Designing a nanobody against a DUF2917 protein

The target is a DUF2917 domain-containing protein from Xanthomonas.

Target sequence: MTVGDATAWRQSPLGSYRIEVTAWEARMSLWVDTPQIVDVRAGTVLLRFDNSCWSLETAHWHSDVALELTLRKYPGDHRPAQVVAMLNCRDRSAMVASSTVCTFAELEHTLDCFLSTGEPSPPR

Starting nanobody, numbered sequentially along the chain: QVQLVESGGGLVQAGGSLRLSCAASGSLFKLNAMGWYRQAPGKQRELVAVIVMNWFLDYADSVEGRSTISSDNAKNTVYLQLSSLKPEDTAVYYCNAEEPRRGYYGSRDEYWGQGTQVTVSS

Every structure and outcome here comes from computational prediction, and none has been measured in an experiment.

Round 1. Q: The binder's Asp58, in CDR2, hydrogen-bonds to target Ser63, rests against Ser63 and Val65, and forms a salt bridge with Arg90. What happens to binding if we go with Asp58Thr? A: It is predicted to get far weaker, and no reliable pose emerges. Threonine is neutral, so the likely cost is the pairing with Arg90.

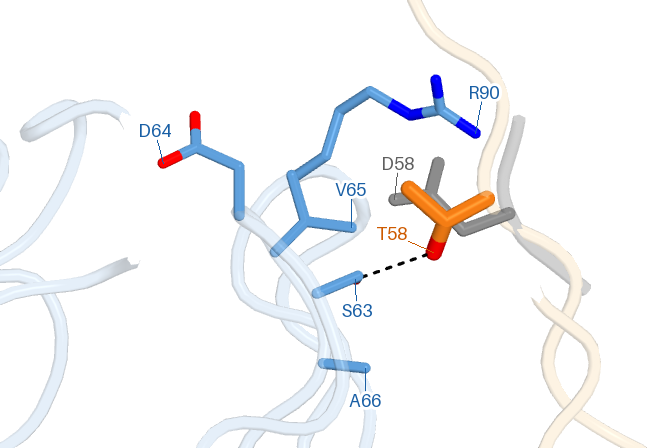
Asp58Thr, with the old side chain gray, the new one orange, and target Ser63, Asp64, Val65, Ala66 and Arg90 blue. Dashes in these pictures mark polar contacts in a single prediction; a bond that most other predictions lack is treated as absent in the text.

Round 2. Q: Glu98, in the binder's CDR3, lies against target His60 and hydrogen-bonds to it. Weaker or stronger: the binder with Glu98Val? A: Stronger in the prediction, so this becomes the baseline. Val98 meets target His62, as does binder Ala33 in place of Val52, and the binder's Leu57 backbone hydrogen-bonds to target Arg90. A small nonpolar residue may fit better beside these histidines, though several contacts rearrange at once.

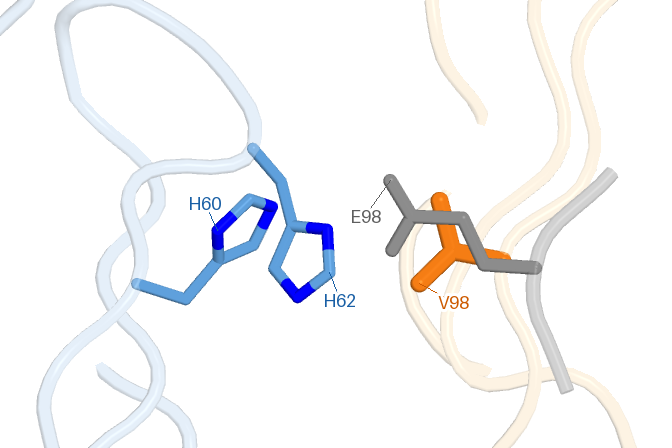
Glu98Val beside target His60 and His62.

Round 3. Q: The binder's Lys30, in CDR1, only grazes target Ser98. Does Lys30Ile leave binding unchanged? A: No, predicted binding goes down. Isoleucine finds no lasting contact, and with so little there to lose, the contacts do not explain the drop.

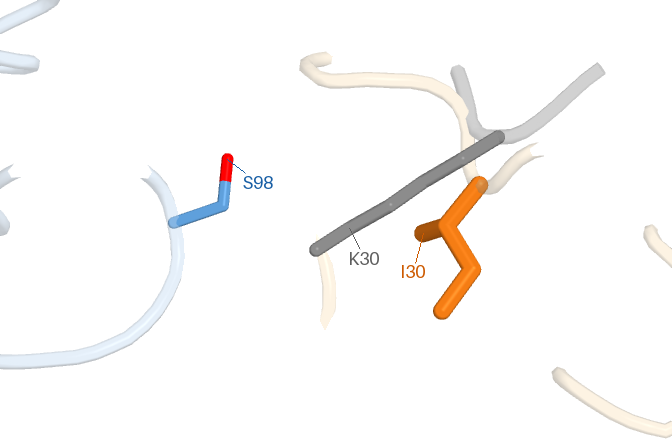
Lys30Ile near target Ser98.

Round 4. Q: Trp55, in the binder's CDR2, covers target strand residues Met86, Asn88, Ser93, Ala94, Met95 and Val101. Is this binder improved by Trp55Ser? A: It appears not; computed binding worsens sharply. The binder's placement becomes uncertain, probably because a small polar serine cannot cover this broad, largely hydrophobic patch.

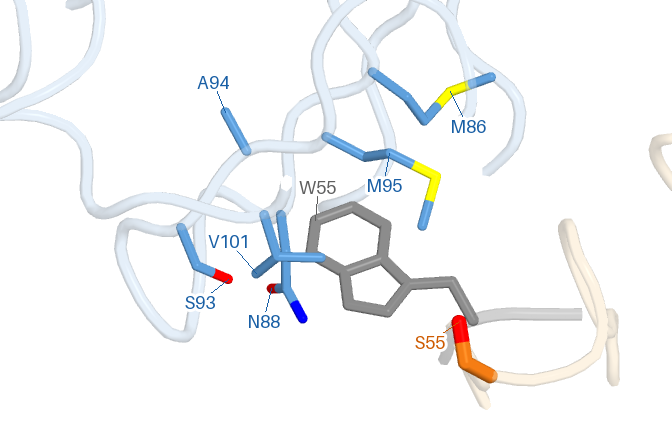
Trp55Ser laid onto the baseline pose, with target Met86, Asn88, Ser93, Ala94, Met95 and Val101.

Round 5. Q: Next along CDR2, binder Phe56 sits against target Ala66 and Asn88. What happens if we go with Phe56Val? A: Modelled binding gets much weaker. Valine keeps no stable contact, the pose shifts, and binder Leu57 moves onto target Ala66 and Met86. Binder Asn32 also loses its hydrogen bond to target Glu68. Valine seems too short to fill the ring's place.

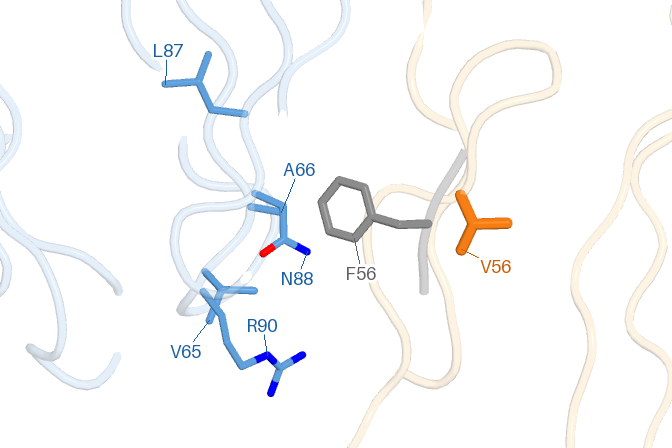
Phe56Val with target Val65, Ala66, Leu87, Asn88 and Arg90.

Round 6. Q: Suppose a charge replaces that ring beside target Ala66 and Asn88. Weaker or stronger: the binder with Phe56Glu? A: Far weaker, by prediction. Glutamate settles on no partner, and in the shifted pose binder Trp55 loses target Val101. A carboxylate is costly to bury and presumably cannot substitute for nonpolar packing.

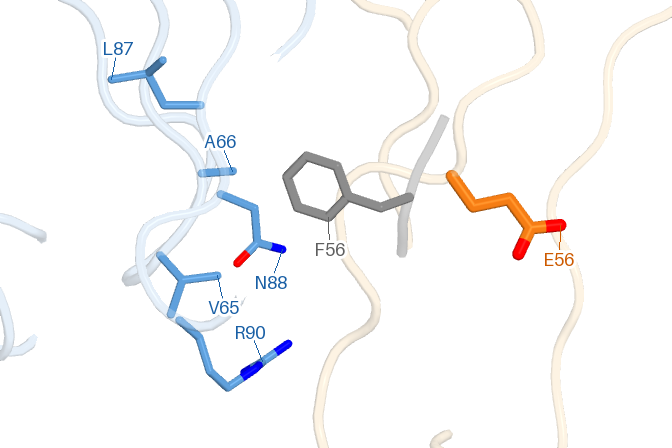
Phe56Glu near target Ala66, Asn88 and Arg90.

Round 7. Q: Tyrosine keeps the ring that touches target Ala66 and Asn88 and adds a hydroxyl. Does Phe56Tyr leave binding unchanged? A: No, predicted binding falls steeply. There is no trustworthy pose to inspect, but the site may lack either room or a hydrogen-bond partner for the hydroxyl. Being aromatic is apparently not enough.

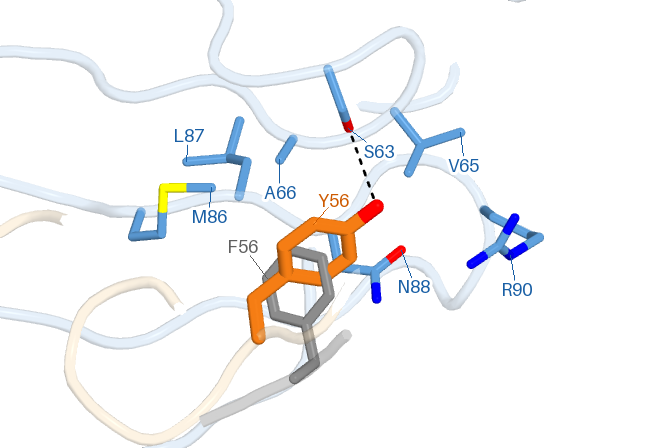
Phe56Tyr amid target residues including Ala66, Met86, Leu87 and Asn88.

Round 8. Q: Met53, in the binder's CDR2, leans on target Met86 and Ser98. Is this binder improved by Met53Arg? A: It appears not; modelled binding worsens. Arginine forms a salt bridge with target Glu68, but in a different pose. The new charge pair may not repay the packing that is disturbed.

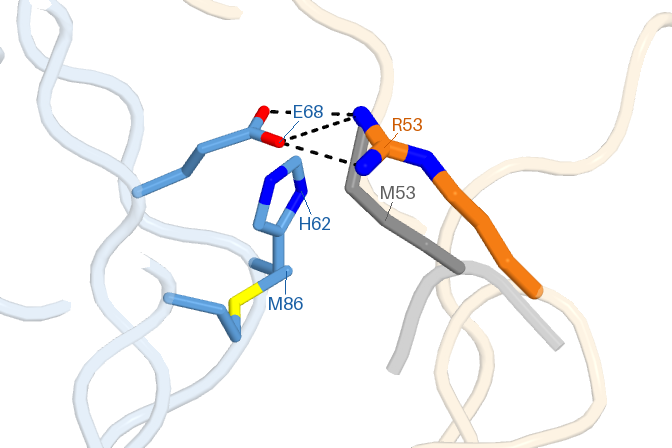
Met53Arg, with the old binder laid onto the new pose, beside target His62, Glu68 and Met86.

Round 9. Q: Isoleucine offers hydrophobic bulk where binder Phe56 meets target Ala66 and Asn88. What happens to binding with Phe56Ile? A: It is predicted to weaken greatly. Isoleucine fails to hold a contact, the binder shifts, and its Leu57 again takes over target Ala66. The site seems to need phenylalanine's flat, unsubstituted ring.

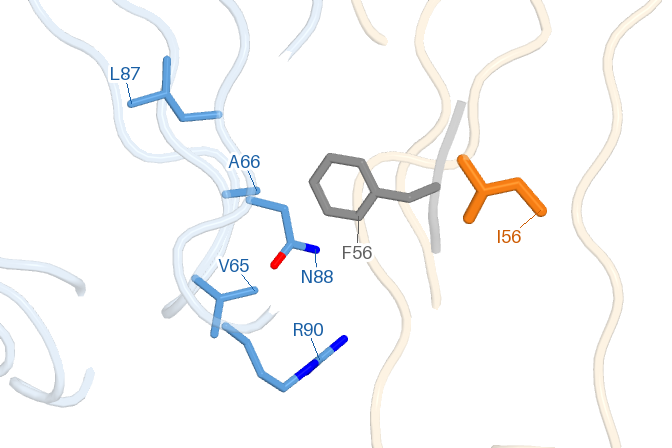
Phe56Ile with target Val65, Ala66, Leu87, Asn88 and Arg90.

Round 10. Q: In the baseline carrying Val98, binder Asp58 still engages target Ser63, Val65 and Arg90. Weaker or stronger: this binder with Asp58Thr? A: Much weaker in the computation, as before. Again no dependable pose appears, suggesting that Val98 cannot compensate for losing aspartate's charge and hydrogen bonding.

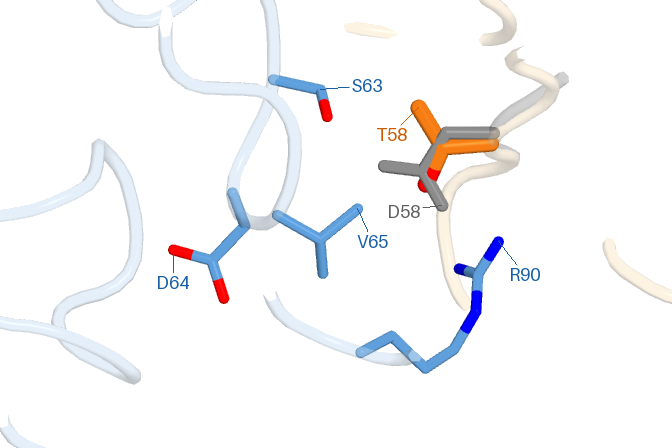
Asp58Thr laid onto the baseline pose, with target Ser63, Asp64, Val65 and Arg90.

Round 11. Q: Tyr104, in the binder's CDR3, just brushes target Gln82. Does Tyr104Leu leave binding unchanged? A: No, expected binding goes down. Yet leucine touches target Trp9, Asp33, Leu56, Glu57 and Thr58, and its backbone hydrogen-bonds to Trp9 and Glu57. Meanwhile binder Leu57 loses target Arg90, and binder Val98 loses target His62. Local gains may come at the expense of the fit elsewhere.

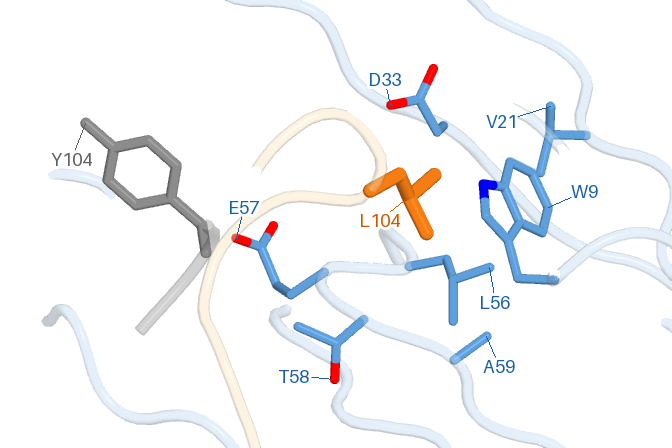
Tyr104Leu, with the old binder laid onto the new pose, near target Trp9, Asp33, Leu56, Glu57 and Thr58.

Round 12. Q: Consider a small polar residue in place of that same tyrosine by target Gln82. Is this binder improved by Tyr104Thr? A: It appears not; predicted binding is far worse. Threonine only skims target Glu57 and Thr58, and the backbone bond to target Arg90 is again lost. Tyrosine may help shape CDR3, though the contacts do not establish that.

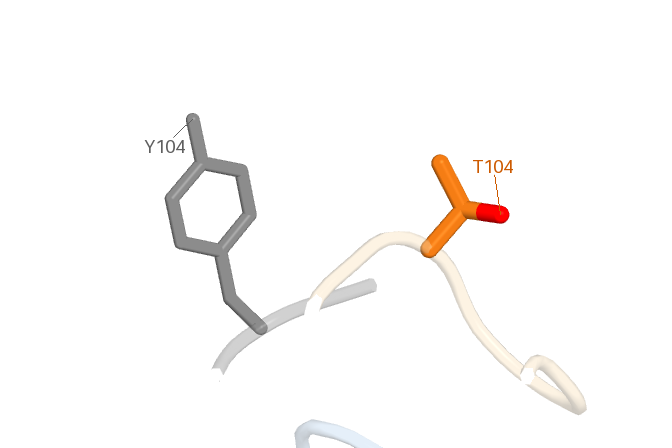
Tyr104Thr, with the old binder laid onto the new pose and no target residue near enough to draw.

Round 13. Q: The binder's Val50, in CDR2, makes only light contact with target His62 and Ser63. What happens if we go with Val50Ser? A: Computed binding gets much weaker, and the binder cannot be placed with confidence. Valine perhaps supports the surrounding binder surface in a way that the smaller, polar serine cannot.

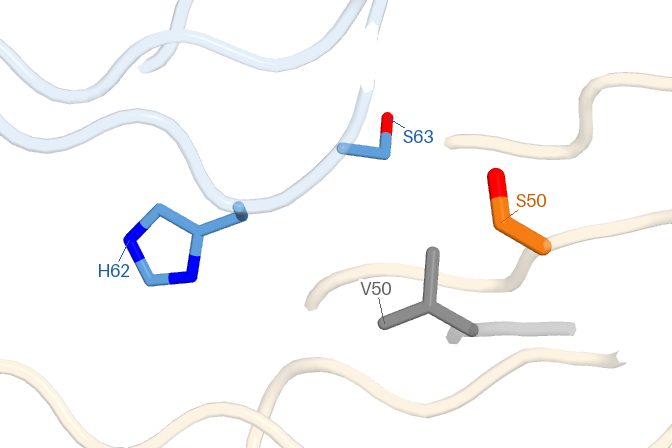
Val50Ser beside target His62 and Ser63.

Round 14. Q: Ala33, in the binder's CDR1, nestles against target His62. Weaker or stronger: the binder with Ala33Met? A: Far weaker, the prediction says, with no well-defined pose. Where a methyl group already reaches the target, the long methionine probably crowds the interface.

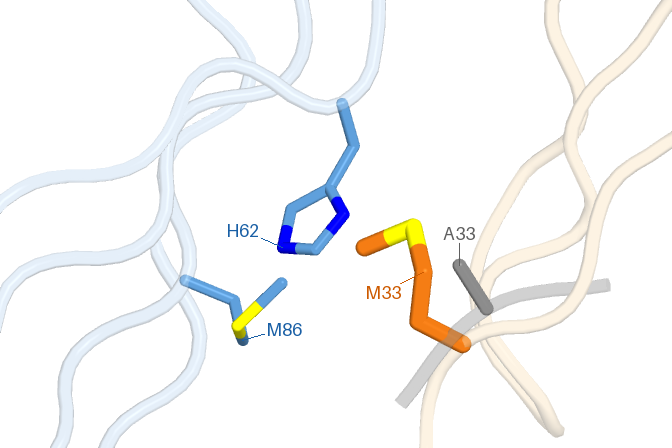
Ala33Met with target His62 and Met86.

Round 15. Q: Arg108, in the binder's CDR3, rests on target His60. Does Arg108Tyr leave binding unchanged? A: No, predicted binding goes up, and Tyr108 joins Val98 in the baseline. Tyrosine touches both target Ala59 and His60. The pose shifts, bringing binder Asn32 against target Glu68 and Ser98 and binder Trp55 against target Leu87, while some contacts lapse, including Val98's with target His62. The ring may suit this strand better, although the repositioning could also contribute.

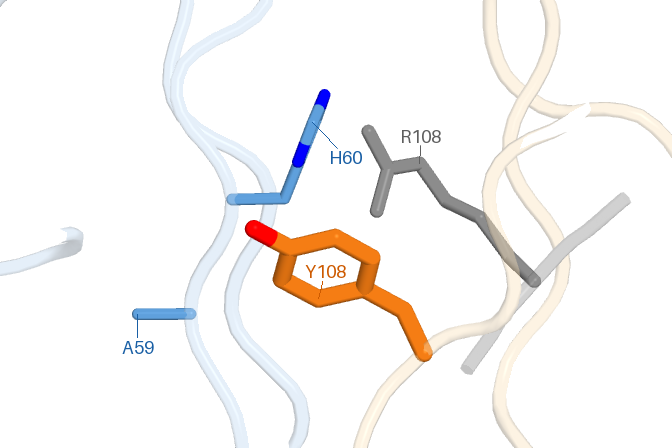
Arg108Tyr beside target Ala59 and His60.

Round 16. Q: In the new baseline, binder Phe56 still lies against target Ala66 and Asn88. Is this binder improved by Phe56Val? A: It appears not; modelled binding again drops severely. Valine has no persistent contact, and binder Asn32 loses target Glu68 and Met86. The need for the ring seems to survive the change of pose.

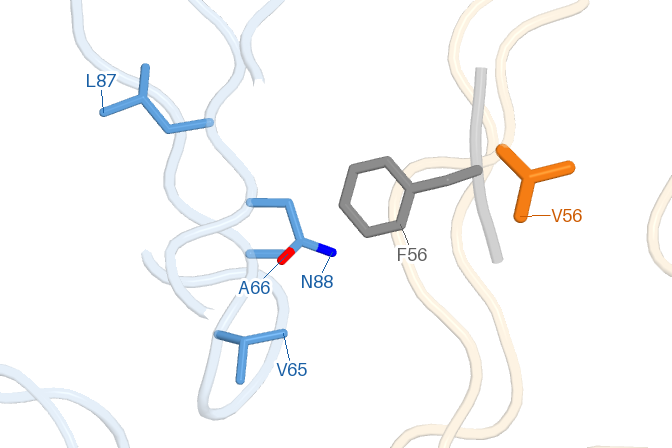
Phe56Val with target Val65, Ala66, Leu87 and Asn88.

Round 17. Q: Binder Val50 still scarcely reaches target His62 and Ser63. What happens if we lengthen it with Val50Leu? A: Binding is predicted to get far weaker. Leucine does pack against His62, but the binder moves and its Asn32 parts from target Glu68 and Met86. Since serine also fares poorly, this position appears to need a nonpolar residue of about valine's size.

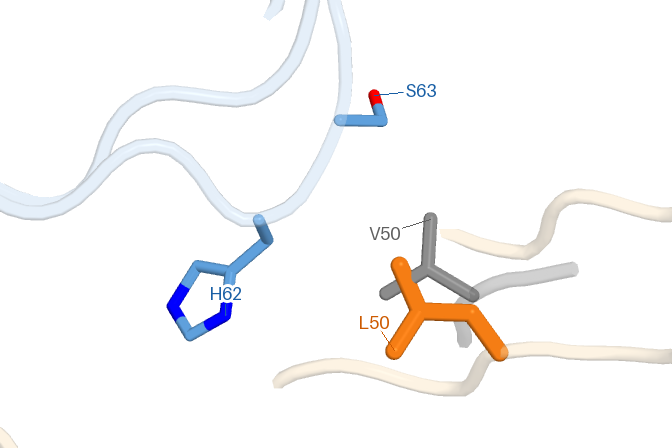
Val50Leu beside target His62 and Ser63.

Round 18. Q: Binder Trp55 now spans target Met86, Leu87, Asn88, Ser93, Ala94, Met95 and Val101. Weaker or stronger: the binder with Trp55Phe? A: Stronger as modelled, and the change is kept. Phenylalanine retains all those partners, and binder Phe56 gains target Leu87. Unlike serine, the smaller ring still covers the patch, and it may let its neighbor settle closer.

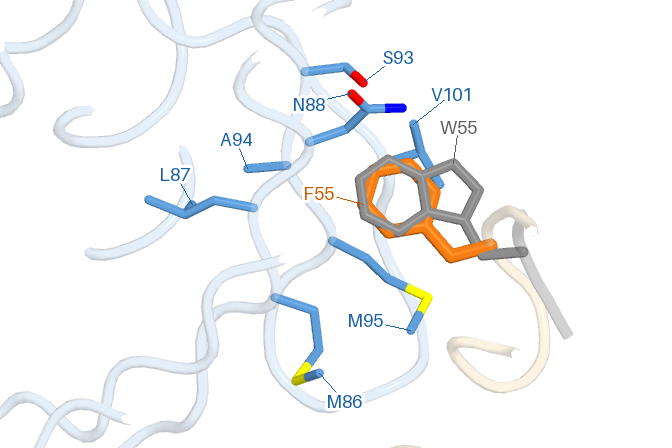
Trp55Phe with target Met86, Leu87, Asn88, Ser93, Ala94, Met95 and Val101.

The best design overall carries Trp55Phe/Glu98Val/Arg108Tyr. It is predicted to bind far better than the starting nanobody, with a confidently modelled interface.

Final sequence: QVQLVESGGGLVQAGGSLRLSCAASGSLFKLNAMGWYRQAPGKQRELVAVIVMNFFLDYADSVEGRSTISSDNAKNTVYLQLSSLKPEDTAVYYCNAVEPRRGYYGSYDEYWGQGTQVTVSS

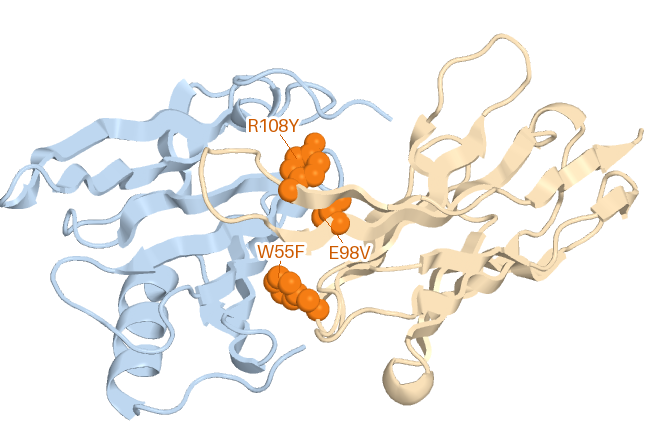
The final complex, with the target pale blue, the binder pale orange and the Trp55Phe/Glu98Val/Arg108Tyr side chains as orange spheres.

What, then, does this target want? The predictions favor paired phenylalanines in the binder's CDR2: Phe55 over the target patch around Met86, Met95 and Val101, and Phe56 against target Ala66, Leu87 and Asn88. They favor keeping binder Asp58 for target Ser63 and Arg90, and placing uncharged Val98 and Tyr108 by target His60. Near target His62, the binder's compact Ala33 and Val50 are preferred. In the final model, binder Asn32 hydrogen-bonds to target Glu68, and binder Tyr105 lies on target Trp9, Val21, Asp33 and Leu56, although neither position is varied here.

The predictions disfavor serine at binder position 55, every tested replacement of Phe56, threonine at 58, extra bulk at 33, and either serine or leucine at 50. They also favor retaining the binder's Lys30, Met53 and Tyr104. A residue with little contact is not necessarily free to change, and a new contact may cost more elsewhere than it brings.